# Substitutions in an antibody Fv against an ArsR-type helix-turn-helix protein

The starting design was an antibody Fv modelled across the helices and strands of its target, an HTH arsR-type domain-containing protein from Actinomycetes. Nothing was measured in a lab: structures and outcomes alike were computed.

Target: MGHGIDTADSATTRERLEAVGTADVAATLQALATPSRLRILAHLQEGPCSVGDLAEAVGMETSACSHQLRLLRNLGLVSGERHGRSIVYALYDNHVAELLDQALHHVEHLRLGLRDTPAAVAEDAPAGP

Starting design: VH: EVQLVQSGAEVKKPGASVKVSCKASGYTFLLAAIHWVRQAPGQGLEWIGGISPFLREAVYRRKFQGRVTMTADTSTSTVYMELSSLRSEDTAVYYCARESFEGPFFVWGQGTLVTVSS VL: DVQVTQSPSSLSASVGDRVTITCRSSQSLLDSNSDSDLSWYLHKPGKAPQLLIYEISKRASGVPDRFSGSGSGTDFTLTISSLQPEDFATYYCMQYYWDDITFGQGTKVEIK

Here is the predicted structure of the unmutated complex.
Amino acid sequence: MGHGIDTADSATTRERLEAVGTADVAATLQALATPSRLRILAHLQEGPCSVGDLAEAVGMETSACSHQLRLLRNLGLVSGERHGRSIVYALYDNHVAELLDQALHHVEHLRLGLRDTPAAVAEDAPAGP
Amino acid sequence: EVQLVQSGAEVKKPGASVKVSCKASGYTFLLAAIHWVRQAPGQGLEWIGGISPFLREAVYRRKFQGRVTMTADTSTSTVYMELSSLRSEDTAVYYCARESFEGPFFVWGQGTLVTVSS
Amino acid sequence: DVQVTQSPSSLSASVGDRVTITCRSSQSLLDSNSDSDLSWYLHKPGKAPQLLIYEISKRASGVPDRFSGSGSGTDFTLTISSLQPEDFATYYCMQYYWDDITFGQGTKVEIK
Repeated sequence: MGHGIDTADSATTRERLEAVGTADVAATLQALATPSRLRILAHLQEGPCSVGDLAEAVGMETSACSHQLRLLRNLGLVSGERHGRSIVYALYDNHVAELLDQALHHVEHLRLGLRDTPAAVAEDAPAGP
Repeated sequence: EVQLVQSGAEVKKPGASVKVSCKASGYTFLLAAIHWVRQAPGQGLEWIGGISPFLREAVYRRKFQGRVTMTADTSTSTVYMELSSLRSEDTAVYYCARESFEGPFFVWGQGTLVTVSS
Repeated sequence: DVQVTQSPSSLSASVGDRVTITCRSSQSLLDSNSDSDLSWYLHKPGKAPQLLIYEISKRASGVPDRFSGSGSGTDFTLTISSLQPEDFATYYCMQYYWDDITFGQGTKVEIK
């Protein structure tokens, strides 16, 4: 409640990393560095999904998909909700979706920048939304 | 190499508490949950609960709810399990185990014998 | 609560025998809405348990190919094609379903 009054409002990125935990941020990024996990997360960005439907969509066995989802849940990247016998998975929050979007936009920009725009005029390049 | 090293054997009286440690090394501590499993003499394996060090959240088997607490210390890469209101039935070897891509509970600690006797 | 039941509770066998252990779950693992898996462990007194099979049929790293897992629905099987001296131990299946983790009661494989 009182943090807004303490006026540490101009903290640098480095200061914020130390406060949050550099290891925690690194673990989050490391968890995303697997193609199968990216495919799972990308599909969940389209909406909540059962384990079986997700496994089918990404081309995995259900037990393997369940194993990945449990690991992702333990890292706060997805959440599961039990409704009776049904378990529906979703991205943990909109920050995970934004992280995926920025990674995608960055790679897309590099592809476009290699073909269209010199770095000197980068303010006209698609900088994402 | 991935290792889980547990604290040494404990002898306790009924009604006391015990706190067992599990120090992890050889991997990024925050990436994997740690679970606790015990085996009492002449009994099978019994899951107690697990903790996510990243979320700092624990799930306990209903049987142990209210008597067990699991915590994680990120600075030492150590998980703790504390079991209170000990009874003779709690005499067991207690194991910690790590979830991994190589399977659930692929890496185990060496076990900690807890003996509860008068 | 999900329960898993192993059969048999014990058996006697000789080196070279084919051994089959079954595990029956109270809840189907093939339900598309379930978040579940079944795995198998070997346990010897004085040693930590050893993962043998996970995701029903996938051998863990370092596990010899004489161990195989199969099954679907509620019925699962661990098979040891040719028992070796180091295989005399107690075997456990383990199921998880969401946050509910349950071991079977164990199957002790003894030397005949």

H: and L: mark heavy- and light-chain residues, and unprefixed residues belong to the target. Numbering is sequential along each chain.

The heavy chain lay on the helices, covering Ala27, Leu71 and Leu75. The light chain reached the strands around Ile87 and Tyr89 and paired aspartates with Arg73 and Arg85. Each variant was made from, and compared with, the best design so far, called the working design.

## H:Leu30→Phe and L:Ser32→Thr

H:Leu30 rested on Ala23, Asp24 and Ala27, while L:Ser32 shared a backbone hydrogen bond with Gly52. In this variant, the predicted hold on the target was weaker. The threonine preserved the bond, but the phenylalanine kept only Ala27, and neighbouring H:Leu31 lost Ala27 and Leu75. The ring looked the likelier cause, though neither substitution was tested alone.

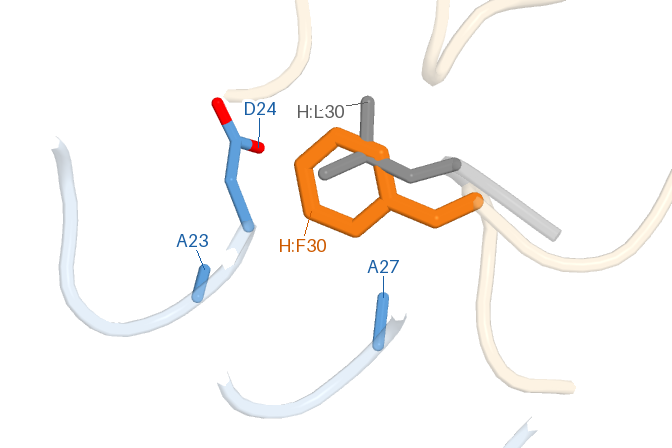
H:Leu30→Phe, with the old side chain gray, the new one orange, and target Ala23, Asp24 and Ala27 blue. The close-ups each come from a single predicted structure, whose polar contacts are dashed; some don't hold up in repeat predictions, and the text doesn't count them.

## H:Gly103→Ala

H:Gly103, in CDR-H3, only grazed His67. The variant's predicted affinity came out ahead, and it became the working design. Alanine was just as peripheral, but H:Leu31 and H:Phe101 both reached Ala31, and H:Phe101 gained a backbone hydrogen bond to Gln68. Replacing a flexible glycine may have steadied the loop.

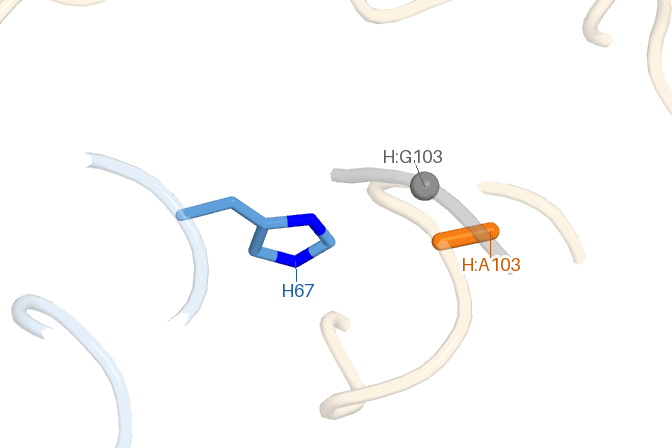
H:Gly103→Ala beside target His67.

## L:Trp98→Gly

L:Trp98, in CDR-L3, lay against Arg73, Gly80, Arg82, Ile87 and Tyr89. With glycine introduced, the modelled complex was about as tight, and tryptophan stayed. Only glancing contacts remained there, and L:Asp35 lost its salt bridge to Arg73. The contacts did not explain why this cost so little.

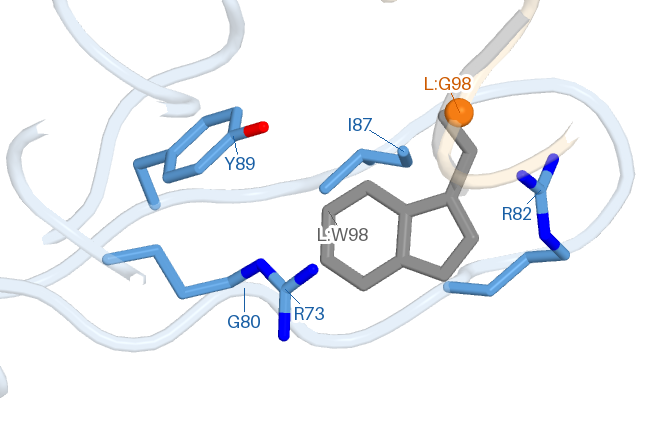
L:Trp98→Gly with target Arg73, Gly80, Arg82, Ile87 and Tyr89.

## H:Pro104→Leu

H:Pro104 made only slight contact with His67. In the leucine variant, the predicted hold was far weaker. Leucine brushed His67 and Arg70, while H:Phe101 came away from Ala31, Leu72 and Leu75. Proline restricts the backbone and probably helped position that ring.

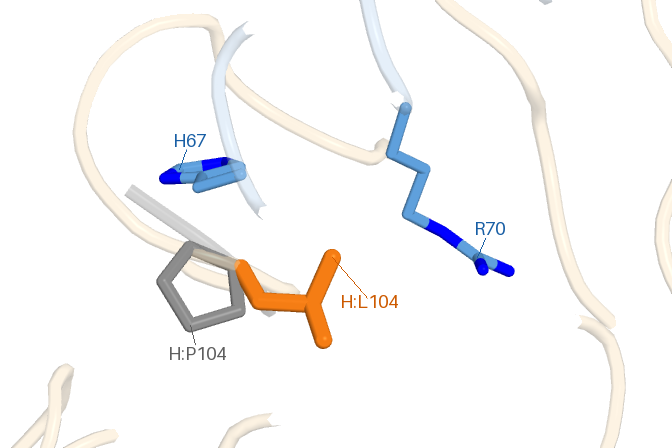
H:Pro104→Leu near target His67 and Arg70.

## H:Leu31→Ile and H:Phe101→Tyr

H:Leu31 touched Ala27, Gln30, Ala31 and Leu75, and H:Phe101 nestled among Ala31, Arg37, Gln68, Leu71, Leu72 and Leu75. Computed affinity fell far behind the working design's. Isoleucine kept Ala27 and Gln30, and tyrosine only Leu71. A hydroxyl may suit this largely nonpolar patch poorly, but isoleucine's different branching could also have contributed.

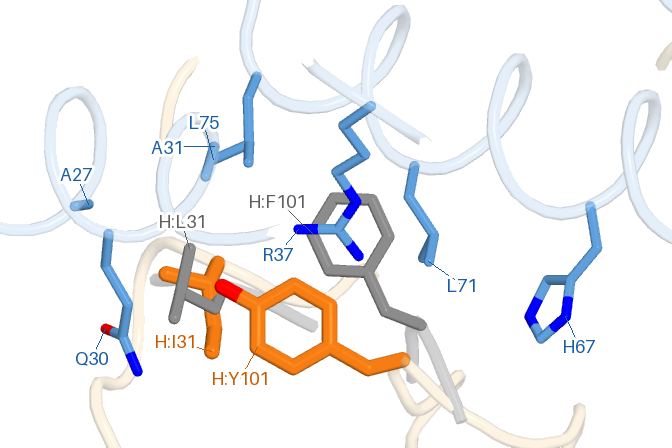
H:Leu31→Ile and H:Phe101→Tyr with target Ala27, Gln30, Ala31, Arg37, Leu71 and Leu75.

## H:Leu31→Phe

H:Leu31, in CDR-H1, bridged Leu75 and the helix carrying Ala27, Gln30 and Ala31. When phenylalanine was introduced, the modelled complex was weaker. The ring kept those partners and added Leu71, but H:Thr28 lost its hydrogen bond to Gln30. The added bulk may have displaced the loop.

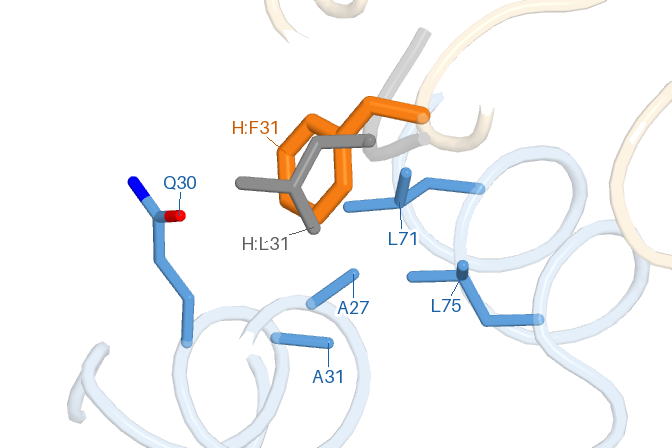
H:Leu31→Phe among target Ala27, Gln30, Ala31, Leu71 and Leu75.

## L:Asp35→Glu

L:Asp35, in CDR-L1, touched Val51 and Ile87, hydrogen-bonded to Ser66 and Tyr89, and formed a salt bridge with Arg73. The variant's predicted hold was essentially unchanged, so aspartate stayed. The longer glutamate merely skimmed Ser66 and Arg70, suggesting that the network mattered less than it appeared to.

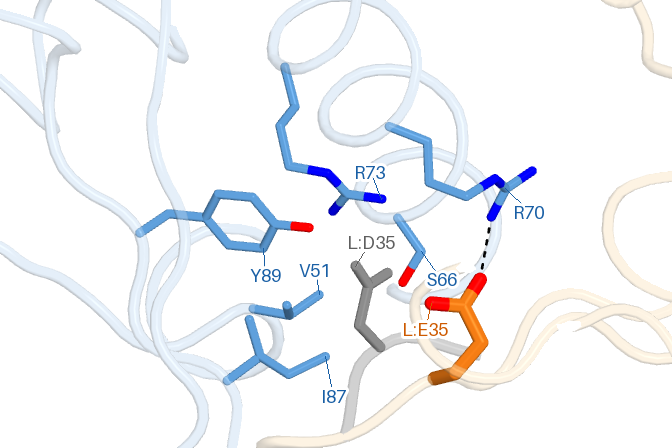
L:Asp35→Glu with target Val51, Ser66, Arg70, Arg73, Ile87 and Tyr89.

## L:Leu29→Phe

L:Leu29 had no lasting contact with the target. Predicted affinity came out ahead of the working design's, and the substitution was carried forward. Phenylalanine also stayed off the target, but L:Asn33 now met Ser50 and L:Ile56 met Ser63. The effect was presumably indirect, perhaps through better support of CDR-L1.

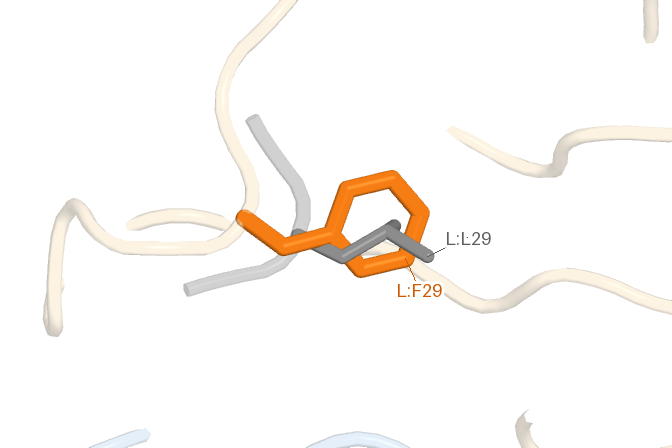
L:Leu29→Phe, with no target residue near enough to draw.

## H:Leu31→Trp

H:Leu31 still sat against Ala27, Gln30, Ala31 and Leu75. With tryptophan there, the modelled complex was far weaker. The indole reached Leu71 but gave up Ala27 and Leu75, and the bond from H:Thr28 to Gln30 disappeared again. As with phenylalanine, the side chain seemed too large for the site.

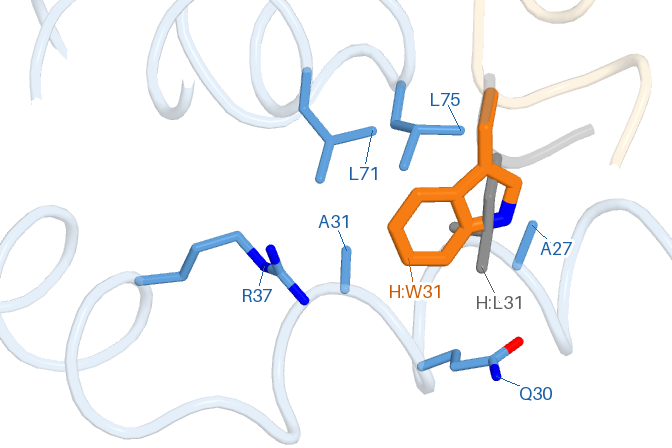
H:Leu31→Trp among target Ala27, Gln30, Ala31, Arg37, Leu71 and Leu75.

## H:Ala32→Trp

H:Ala32 just reached Leu71. In the tryptophan variant, the predicted hold was much weaker. The new ring settled against Leu71, but H:Leu31 and H:Phe101 both lost Ala31, and H:Thr28 lost Gln30. It probably crowded neighbours that already fitted well.

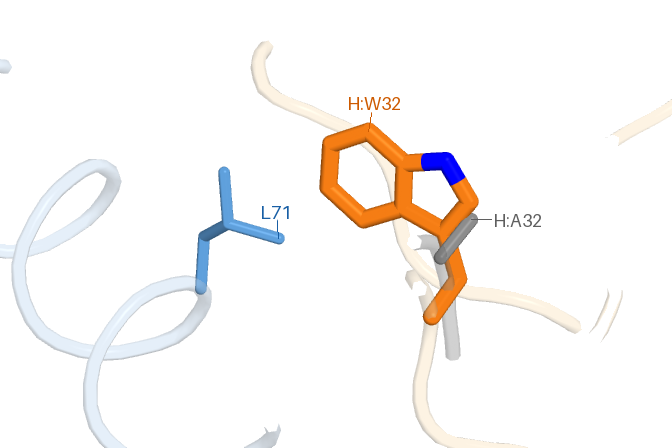
H:Ala32→Trp beside target Leu71.

## L:Tyr96→Arg

L:Tyr96, in CDR-L3, leaned on Arg70. Computed affinity came out about even, and tyrosine was retained. Arginine still contacted Arg70 but brought positive charge close to it and to Arg73, which lost its salt bridge with L:Asp35. The contacts left the absence of a penalty unexplained.

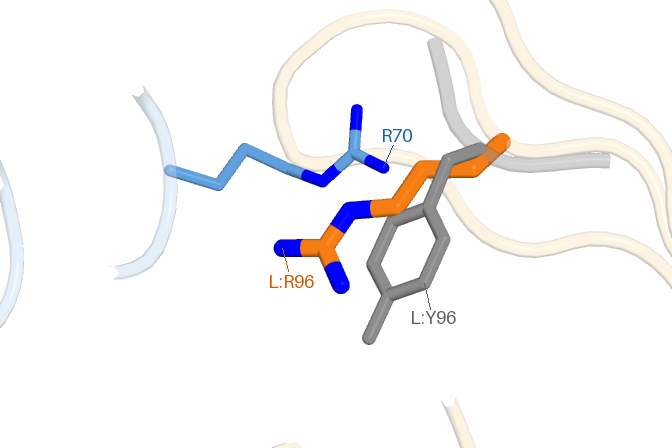
L:Tyr96→Arg beside target Arg70.

## H:Ser52→Ile and L:Ser36→Asp

H:Ser52 hydrogen-bonded to the backbone of Asn74, and L:Ser36 made a backbone hydrogen bond to Ser66. With both substituted, the modelled complex was hardly different, and neither change was kept. Both bonds went, although isoleucine still touched Asn74. The aspartate paired with Arg85 while L:Asp31 lost that salt bridge, so gains and losses may have cancelled.

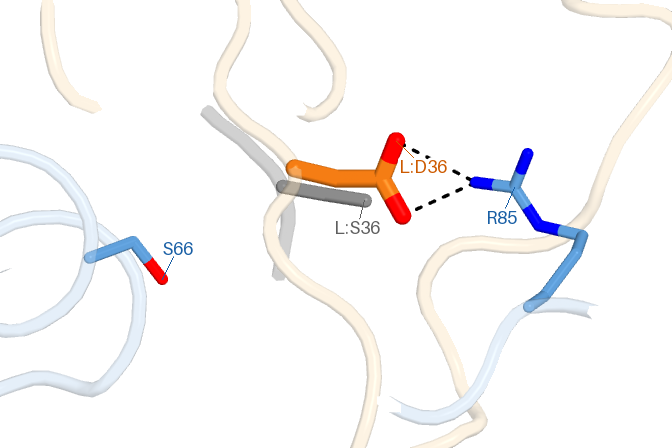
L:Ser36→Asp with target Ser66 and Arg85.

## H:Pro104→Tyr and L:Asp37→Ser

H:Pro104 grazed His67, while L:Asp37 touched Ser63 and formed a salt bridge with Arg70. This variant's predicted hold was far weaker. Neither new residue kept steady contact, and the Fv shifted on the target. Losing the proline was a plausible cause, given the leucine variant, but its share could not be separated from that of the lost charge.

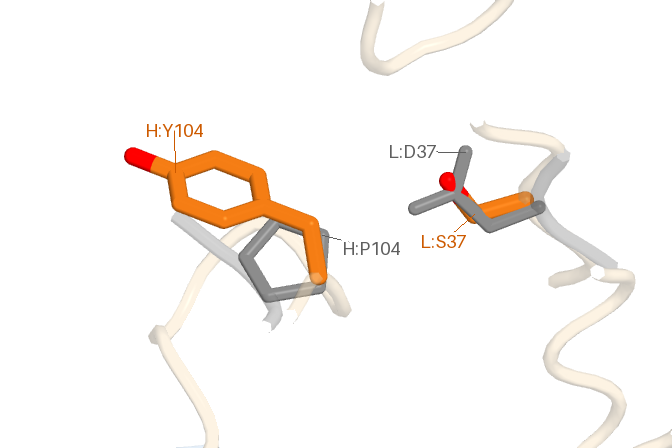
H:Pro104→Tyr and L:Asp37→Ser, with the old binder overlaid on the new pose and no target residue near enough to draw.

## L:Asp35→Glu alongside L:Phe29

L:Asp35 still engaged Val51, Ser66, Arg73, Ile87 and Tyr89. Predicted affinity again came out about even, leaving aspartate in place. This time glutamate kept the Arg73 salt bridge and the Tyr89 hydrogen bond. Similar outcomes from such different contacts suggested that either acid was tolerated.

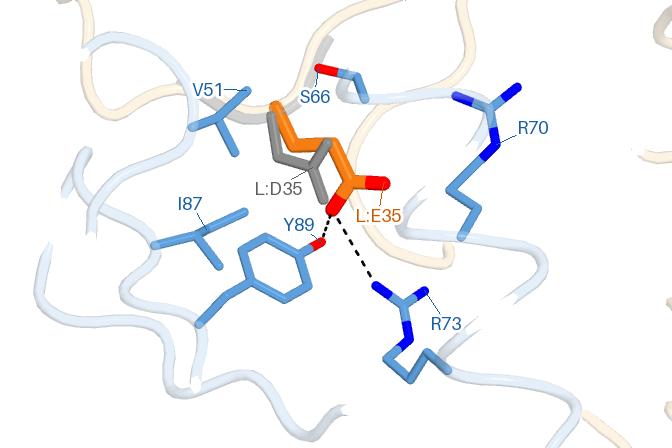
L:Asp35→Glu among target Val51, Ser66, Arg70, Arg73, Ile87 and Tyr89.

## H:Phe106→Asp and L:Trp98→Phe

H:Phe106, in CDR-H3, had no steady target contact, while L:Trp98 covered Arg73, Gly80, Ile87 and Tyr89. With both substitutions, the modelled complex was tighter, and this became the working design. L:Phe98 kept those partners and added a backbone hydrogen bond to Arg73, and L:Glu55 settled against His67. H:Asp106 stayed off the target, though its charge may have suited the arginine-rich surface. Neither substitution could be credited alone.

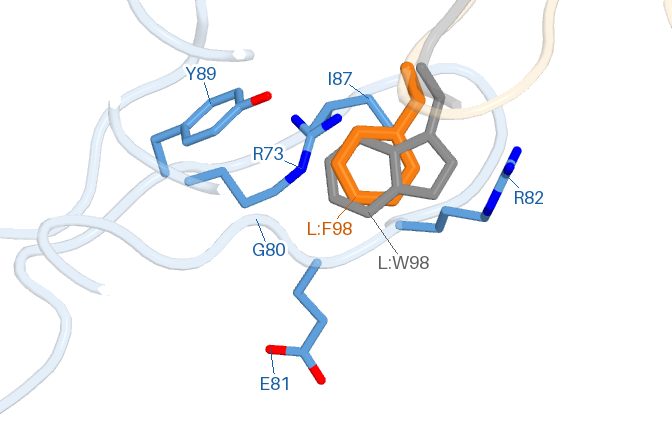
L:Trp98→Phe with target Arg73, Gly80, Glu81, Arg82, Ile87 and Tyr89.

## L:Phe98→Tyr

L:Phe98 lay on Arg73, Gly80, Ile87 and Tyr89. In the tyrosine variant, the predicted hold was about the same, so phenylalanine stayed. Tyrosine gained a hydrogen bond to the Gly80 backbone but lost Tyr89, apparently an even trade.

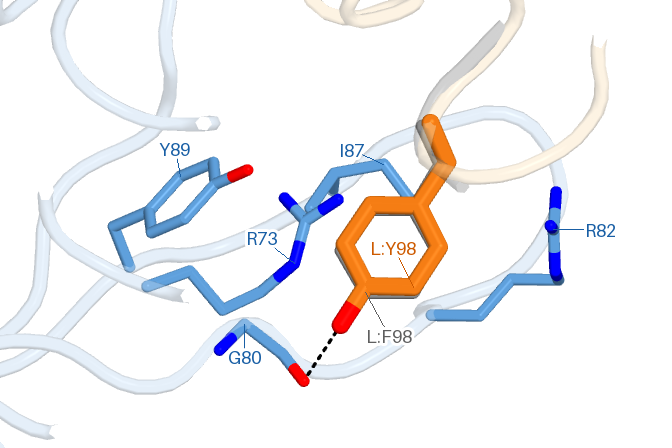
L:Phe98→Tyr with target Arg73, Gly80, Arg82, Ile87 and Tyr89.

## What this target wants from a binder

The best design carried H:Gly103→Ala, H:Phe106→Asp, L:Leu29→Phe and L:Trp98→Phe. It was predicted to bind far better than the start, with a confidently modelled interface.

Final design: VH: EVQLVQSGAEVKKPGASVKVSCKASGYTFLLAAIHWVRQAPGQGLEWIGGISPFLREAVYRRKFQGRVTMTADTSTSTVYMELSSLRSEDTAVYYCARESFEAPFDVWGQGTLVTVSS VL: DVQVTQSPSSLSASVGDRVTITCRSSQSFLDSNSDSDLSWYLHKPGKAPQLLIYEISKRASGVPDRFSGSGSGTDFTLTISSLQPEDFATYYCMQYYFDDITFGQGTKVEIK

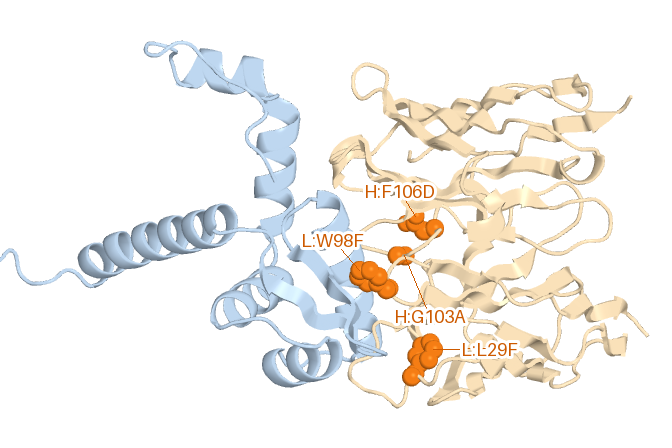
The whole final complex, with the target pale blue, the binder pale orange and side chains that differ from the start as orange spheres.

The predictions favored closely fitted nonpolar side chains on the helical patch around Ala27, Ala31, Leu71 and Leu75. The evidence was clearest for H:Leu31 and a small H:Ala32, since H:Leu30 and H:Phe101 were changed only in pairs. They also favored residues that seemed to support the loops with little target contact: H:Ala103, H:Pro104 and L:Phe29.

On the basic surface, the favored design set H:Glu99 and L:Asp37 against Arg70, L:Asp35 against Arg73, and L:Asp99 against Arg82. The light-chain side was more forgiving, accepting substitutions at L:35, L:96 and L:98, with L:Phe98 preferred in combination with H:Asp106.

The changes to avoid, by these predictions, were bulky aromatics at H:30 to H:32, replacement of H:Pro104, and probably a hydroxyl on H:Phe101.